# Side-chain edits in a nanobody modelled against an IS200-like transposase

The target was an IS200-like transposase protein from Methylophaga: MARLPRLVLPDQPLHIMHRGNNRQNIFENEEDMARILDDIAESRAKTDCQLHAYVVMTNHLHLLLSLKDKHELTVFMQSMTNRYVRYFNASRKRTGTIWENQWGQSV

The starting binder was a nanobody (VHH) of 117 residues: QVQLQESGGGLVQAGGSLRLSCAASGSVSNFIYLGWYRQAPGKQRELVAVIFGRTIVSADSVKGRFTISRDNAKNTVYLQMDSLRPEDTAVYYCNAIPEEDPDPYYWGQGTQVTVSS

The predicted pose of the binder on its target:
Amino acid sequence: MARLPRLVLPDQPLHIMHRGNNRQNIFENEEDMARILDDIAESRAKTDCQLHAYVVMTNHLHLLLSLKDKHELTVFMQSMTNRYVRYFNASRKRTGTIWENQWGQSV
Amino acid sequence: QVQLQESGGGLVQAGGSLRLSCAASGSVSNFIYLGWYRQAPGKQRELVAVIFGRTIVSADSVKGRFTISRDNAKNTVYLQMDSLRPEDTAVYYCNAIPEEDPDPYYWGQGTQVTVSS
Repeated sequence: MARLPRLVLPDQPLHIMHRGNNRQNIFENEEDMARILDDIAESRAKTDCQLHAYVVMTNHLHLLLSLKDKHELTVFMQSMTNRYVRYFNASRKRTGTIWENQWGQSV
Repeated sequence: QVQLQESGGGLVQAGGSLRLSCAASGSVSNFIYLGWYRQAPGKQRELVAVIFGRTIVSADSVKGRFTISRDNAKNTVYLQMDSLRPEDTAVYYCNAIPEEDPDPYYWGQGTQVTVSS
């Protein structure tokens, strides 16, 4: 399927969805929920991100955020996902990836 | 899949009101994101208002004048536009995103709103 190039319009809200590998549950308890919110906060500190809204489900999350460009989106997403996978793996004594290869986004 | 049908656009004098409707049909009934964007001539498409989960997010330019709502039983999202201004003139697009699948996201064909001074 052909997809449009990823597009970040400055300061316009962007919807992001990211999901666990094979739709596995990755947010299973209150500690996981608190941790991903902390990871989001730390990742916002690295960028000029405005977070408008979020929803955390058991196997995926949705974010509505505004950023200046594609580079800042990449920095934000890499920071958030890398921080969370380290926590998840440590808490479950596992290794490897937990996220699908690509997040979903729309303008 | 999902098809979006917009209605309610038209020509109105400044200070007037319009109500836009967008009915979603098809096999998907859970949407994390339902809302409205607009695109004026020569400008980029911009967010007007969305219902995102349980949260409503609106552009600053329309706060206090536009109200978004949804009717889950009819799978329909509405945009009540009051105190319309000429700068609200644009094509208004309905947008819907399923909860479980980020692709494809769905757009209506657009409905023209023209506000005369």

The site considered here centred on the target's β-strands, where the nonpolar M17, A53, V55, L63 and L64 lay among Y54, R19 and the histidines H15, H52, H60 and H62. Target loops contributed D11, Q12, P13, R23, M57, S106 and V107. Residues were numbered sequentially along each chain, without an antibody numbering scheme.

All structures and outcomes came from computation, and none was measured in an experiment. A script chose the edits, and each candidate was built from and compared with the incumbent, the best design up to that point. The starting design could not be placed reliably on the target, so its residues had no assignable contacts.

## The CDR loops and the strand surface

Candidate 1 combined Y33->E in CDR1 with F52->L in CDR2, replacing two aromatic side chains. It ranked worse than the incumbent, and its placement remained uncertain. The loss of ring surface may have mattered, but the two edits could not be separated.

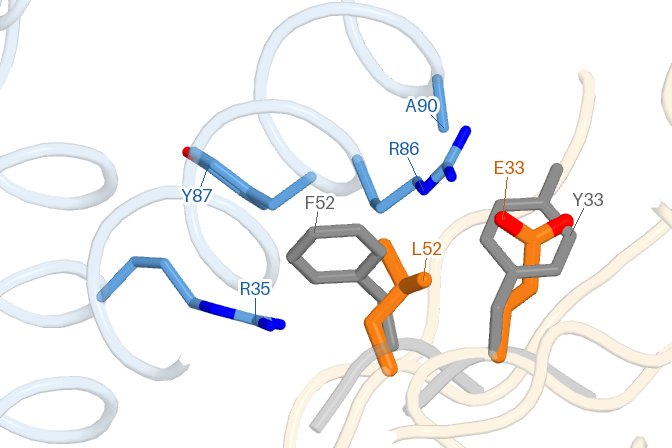
Y33->E and F52->L are shown with the old binder laid onto the new pose, old side chains in gray, new ones in orange, and target R35, R86, Y87 and A90 in blue. These views use one predicted model apiece and draw its polar contacts as dashes; the text follows the consensus of the predictions, so the two can differ.

Candidate 2 made two CDR2 edits: F52->Y added a hydroxyl to the ring, and T55->N exchanged a branched alcohol for an amide. The pair came out behind in the prediction. No dependable binding geometry emerged to explain why.

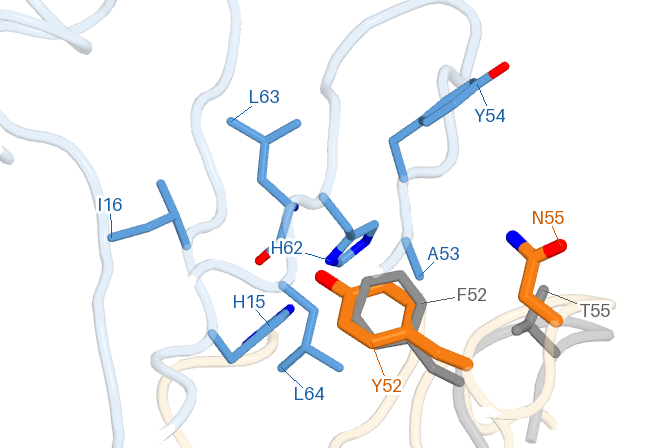
F52->Y and T55->N are shown with target H15, I16, A53, Y54, H62, L63 and L64.

In candidate 3, Y105->D put a short acid in place of a CDR3 aromatic residue. The ranking was essentially unchanged, and the incumbent stayed. With the binder still unplaced, this said little about what the position needed.

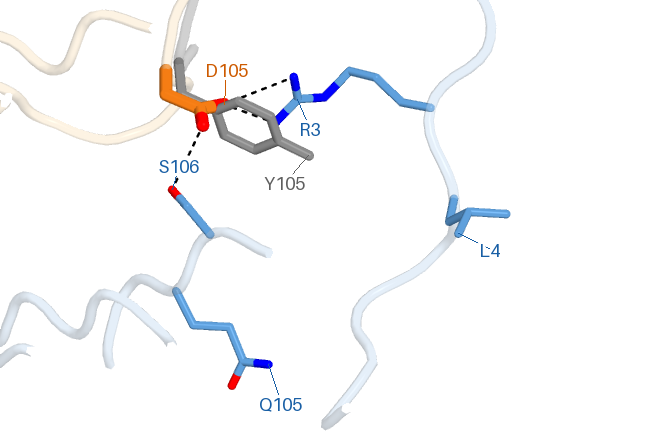
Y105->D is shown with target R3, L4, Q105 and S106.

Candidate 4 paired I32->N, which made a CDR1 position polar, with E99->D, which shortened a CDR3 side chain while keeping its charge. The combination was computed to be unfavorable. Its orientation on the target was unresolved, and neither edit could be blamed individually.

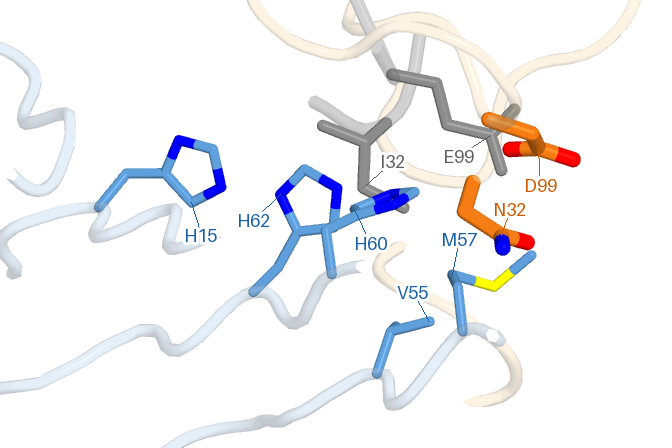
I32->N and E99->D appear with target H15, V55, M57, H60 and H62.

Candidate 5 carried only F52->K, trading a rigid nonpolar ring for a flexible cation. It scored below the incumbent. Although no contacts could be trusted, this isolated edit suggested that phenylalanine supplied something lysine could not.

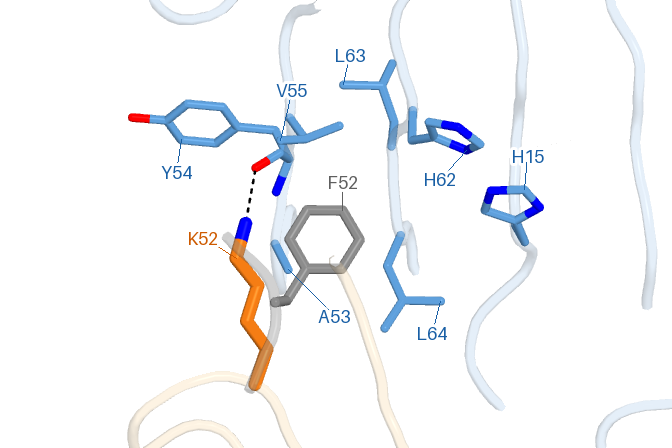
F52->K is drawn with target H15, A53 to V55 and H62 to L64.

Candidate 6 replaced two rings with small hydroxyl-bearing side chains through F52->S and Y105->T. It ranked worse, again without a settled position on the target. The result was compatible with a need for the binder's F52, though the second edit may have contributed.

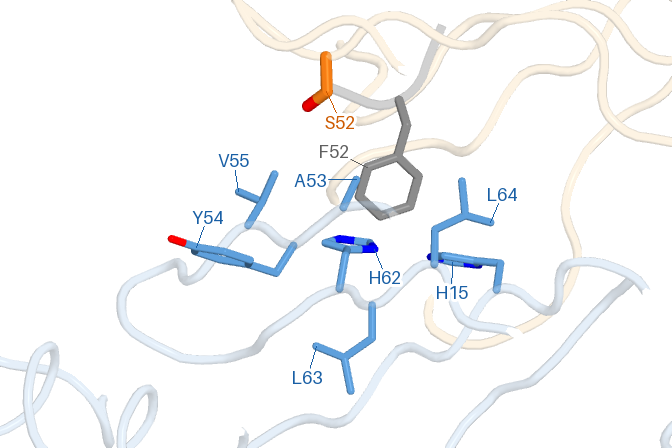
F52->S is drawn with target H15, A53 to V55 and H62 to L64.

## The acidic stretch of CDR3 and neighbouring CDR1

The binder's CDR3 held four closely spaced acids, E99, E100, D101 and D103. Candidate 7 neutralized one through E100->S. It came out level with the incumbent and was not retained. Removing this charge left the placement as uncertain as before.

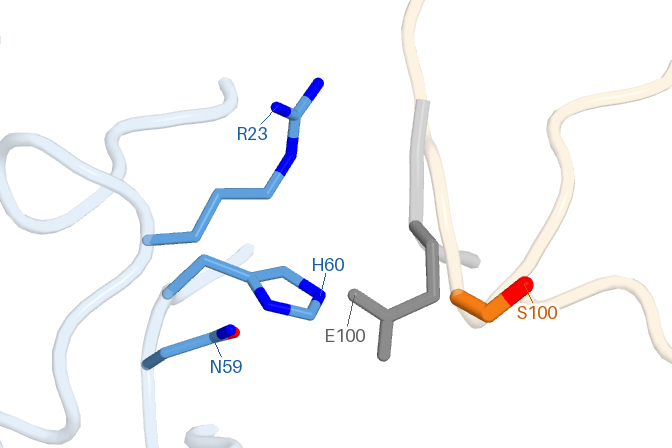
E100->S is shown with target R23, N59 and H60.

Candidate 8 reversed the adjacent charge through E99->K. It ranked far better and became the incumbent, now with a well-defined modelled complex. The new K99 lay against target M57, while its backbone formed hydrogen bonds with target H60 and H62.

Lysine's long hydrocarbon stem suits a methionine neighbour, but K99 formed no salt bridge, and glutamate has the same backbone groups. One plausible inference was that the edit eased repulsion within the acidic loop, letting its backbone meet the histidines. The aspartate in candidate 4 would have preserved that repulsion.

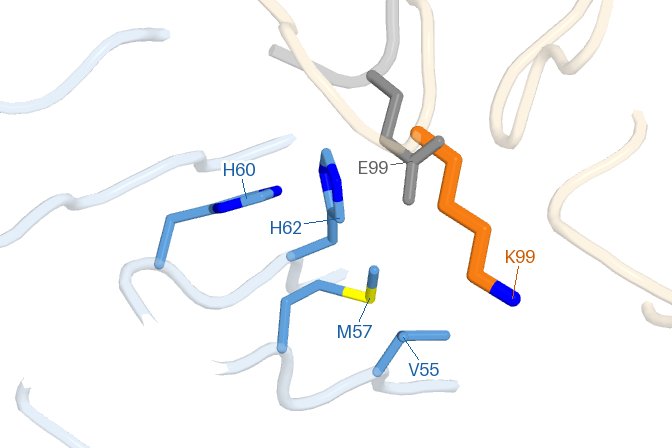
E99->K is shown with target V55, M57, H60 and H62.

Candidate 9 introduced I32->P in CDR1, where isoleucine had rested against target V55 and H62. The modelled interface deteriorated sharply, and the binder could no longer be placed reliably. Proline restricts the backbone and lacks an amide hydrogen, so it may have distorted the loop as well as removing nonpolar contact.

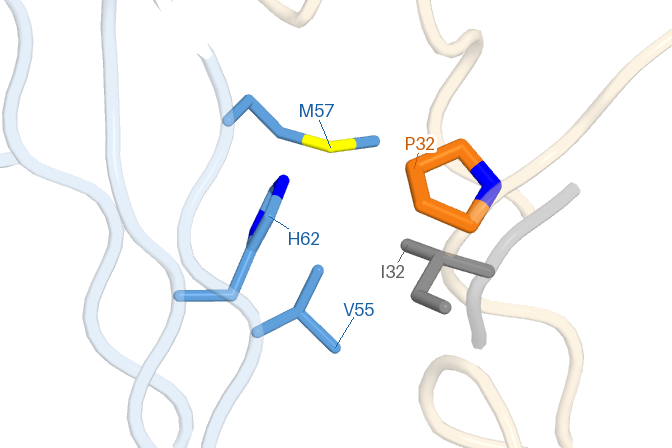
I32->P appears with target V55, M57 and H62.

## The loops bordering the site

Candidate 10 made the CDR2 edit V57->W, at a valine that had touched target P13 and H52. The modelled interface improved, and the edit was carried forward. Tryptophan lay against target Q12 and P13, while a contact between binder T55 and target A53 disappeared. The broad indole probably covered this target loop more fully than valine could, and proline rings are common partners for aromatic side chains.

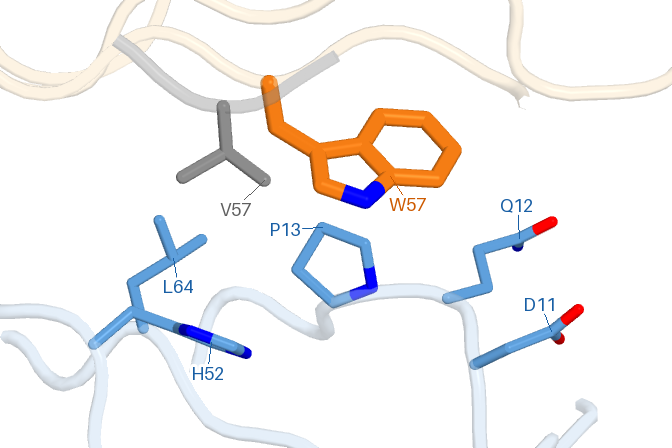
V57->W is drawn with target D11, Q12, P13, H52 and L64.

In candidate 11, E100->Y replaced a glutamate that only grazed target M57 and H60. The ranking hardly moved, leaving the incumbent in place. Tyrosine made fuller contact with target M57, but additional packing at this peripheral position apparently offered little.

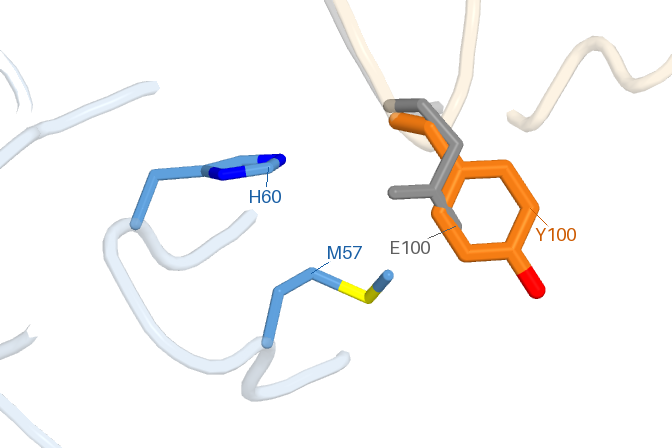
E100->Y is drawn with target M57 and H60.

## The nonpolar centre and its flanks

Candidate 12 combined F52->N with D103->I. Binder F52 had nestled among target H15, A53, Y54, V55, H62, L63 and L64, and binder D103 had formed salt bridges with target R19 and R23. The candidate scored far below the incumbent and lost its defined placement. Asparagine is small and polar for such a ring-binding patch, while isoleucine cannot pair with arginine's charge. Either mismatch, or both, could have caused the decline.

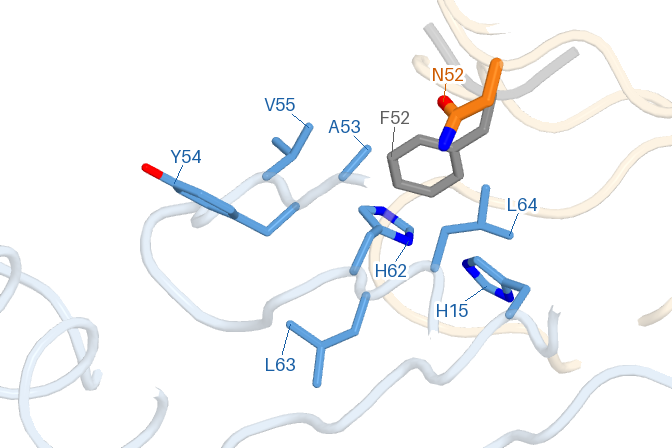
F52->N is shown with the variant laid onto the earlier design's pose, beside target H15, A53 to V55 and H62 to L64.

Candidate 13 joined L34->V in CDR1 with Y105->D in CDR3. Binder L34 had no persistent target contact, whereas Y105 lay along target G104, Q105 and S106 and hydrogen-bonded to target H15 and the Q105 backbone. The pair came out ahead in the prediction, and both edits entered the incumbent.

Neither new residue touched the target consistently, so the contacts did not explain the gain. Y105->D alone had been neutral in candidate 3, but that design lacked a defined placement, and the comparison could not assign the credit to L34->V.

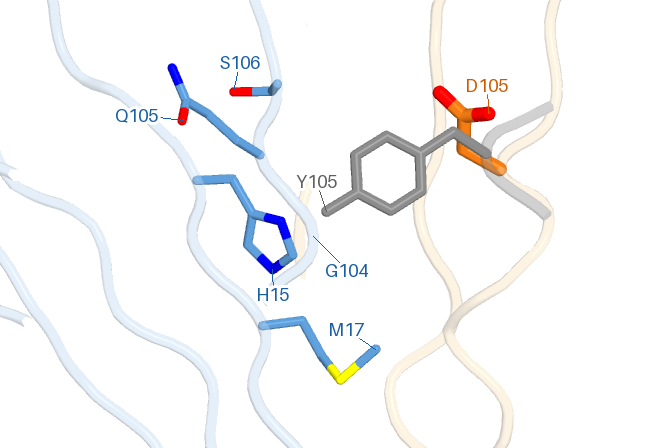
Y105->D appears with target H15, M17, G104, Q105 and S106.

Candidate 14 introduced E100->L, where glutamate still only brushed target M57 and H60. It scored about level with the incumbent and was not kept. Leucine remained just as marginal to those residues. Elsewhere, binder R45 reached target L4, and binder Y93 and W107 reached target M1, without a net benefit. As with serine and tyrosine, the side chain at position 100 seemed to matter little.

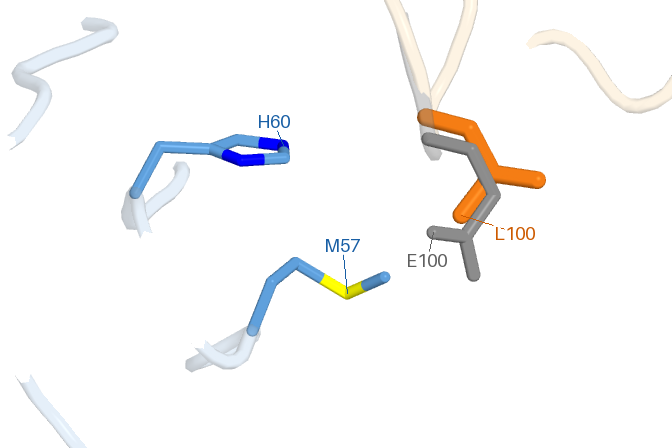
E100->L appears with target M57 and H60.

Candidate 15 made F52->L alone, replacing the ring seated among target H15, A53 to V55 and H62 to L64. The edit was computed to be unfavorable. Leucine kept contact with target A53, Y54, V55 and H62 but did not reach H15, L63 or L64. Binder W57 shifted from target Q12 toward H52 and L64, hydrogen-bonding to the histidine, while binder Y33 lost target L64 and binder L47 lost target Q12. Nonpolar character alone thus appeared insufficient, and the size and flatness of phenylalanine probably mattered too.

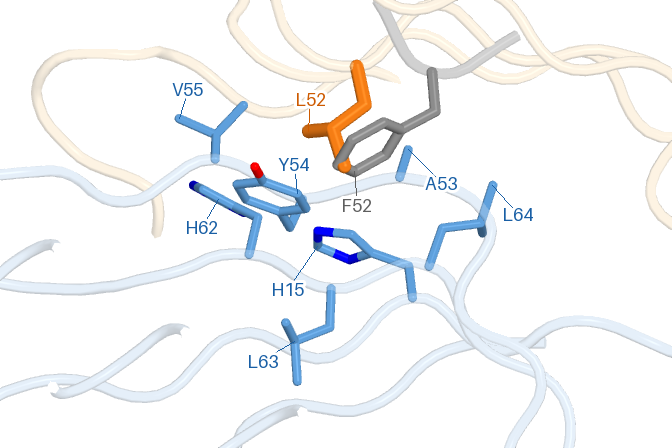
F52->L is shown with target H15, A53 to V55 and H62 to L64.

In candidate 16, I32->V shortened the side chain that touched target V55 and H62. The prediction showed no clear difference, and the incumbent was retained. Valine kept only the contact with target H62, suggesting that a smaller branched residue was tolerated where proline had not been.

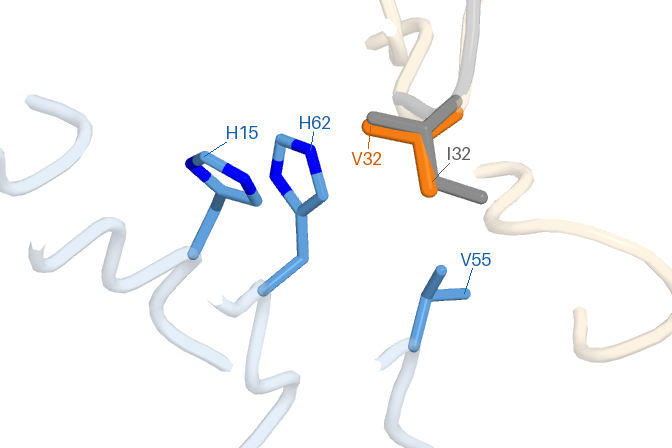
I32->V is shown with target H15, V55 and H62.

## The assembled interface

The best design was candidate 13, which carried L34->V, V57->W, E99->K and Y105->D. It ranked far better than the starting design, and its interface was predicted with confidence.

Its sequence was: QVQLQESGGGLVQAGGSLRLSCAASGSVSNFIYVGWYRQAPGKQRELVAVIFGRTIWSADSVKGRFTISRDNAKNTVYLQMDSLRPEDTAVYYCNAIPKEDPDPDYWGQGTQVTVSS

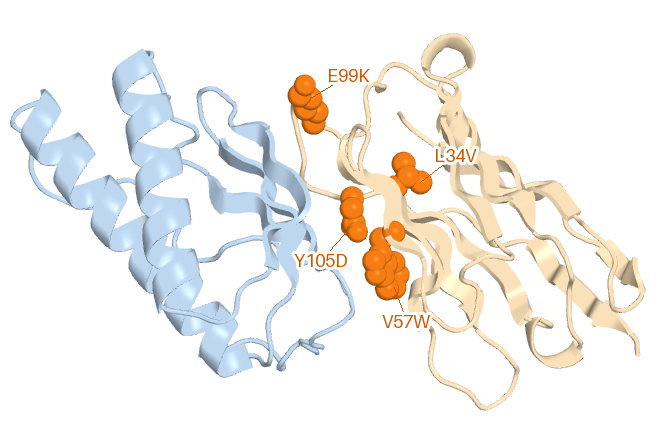
The whole final complex is shown with the target in pale blue, the binder in pale orange and the side chains that differ from the start as orange spheres.

The predictions favored a binder that covered the target's strands with nonpolar side chains, centred on phenylalanine at binder position 52. Around it, binder I32 met target V55 and H62, while binder Y33, V50 and I97 together covered target H15 and L64. At the border, tryptophan was preferred to valine at binder position 57, where it lay against target Q12 and P13 and, in the final model, hydrogen-bonded to the backbone of target D11. The binder's framework added L47 against the same loop and Y37 against target V107.

In CDR3, the predictions favored lysine over glutamate at position 99, with its backbone meeting target H60 and H62 and the nearby binder P102 resting on those histidines and target M17. Acids remained where they had partners: binder D101 paired with target R23, and binder D103 with target R19 and R23, although neither was edited alone. Binder position 100 accepted varied chemistry, position 32 accepted isoleucine or valine, and position 105 did not require a ring. The choices to avoid, as modelled, were proline at binder position 32, an acid at 99, and a smaller or more polar replacement for F52.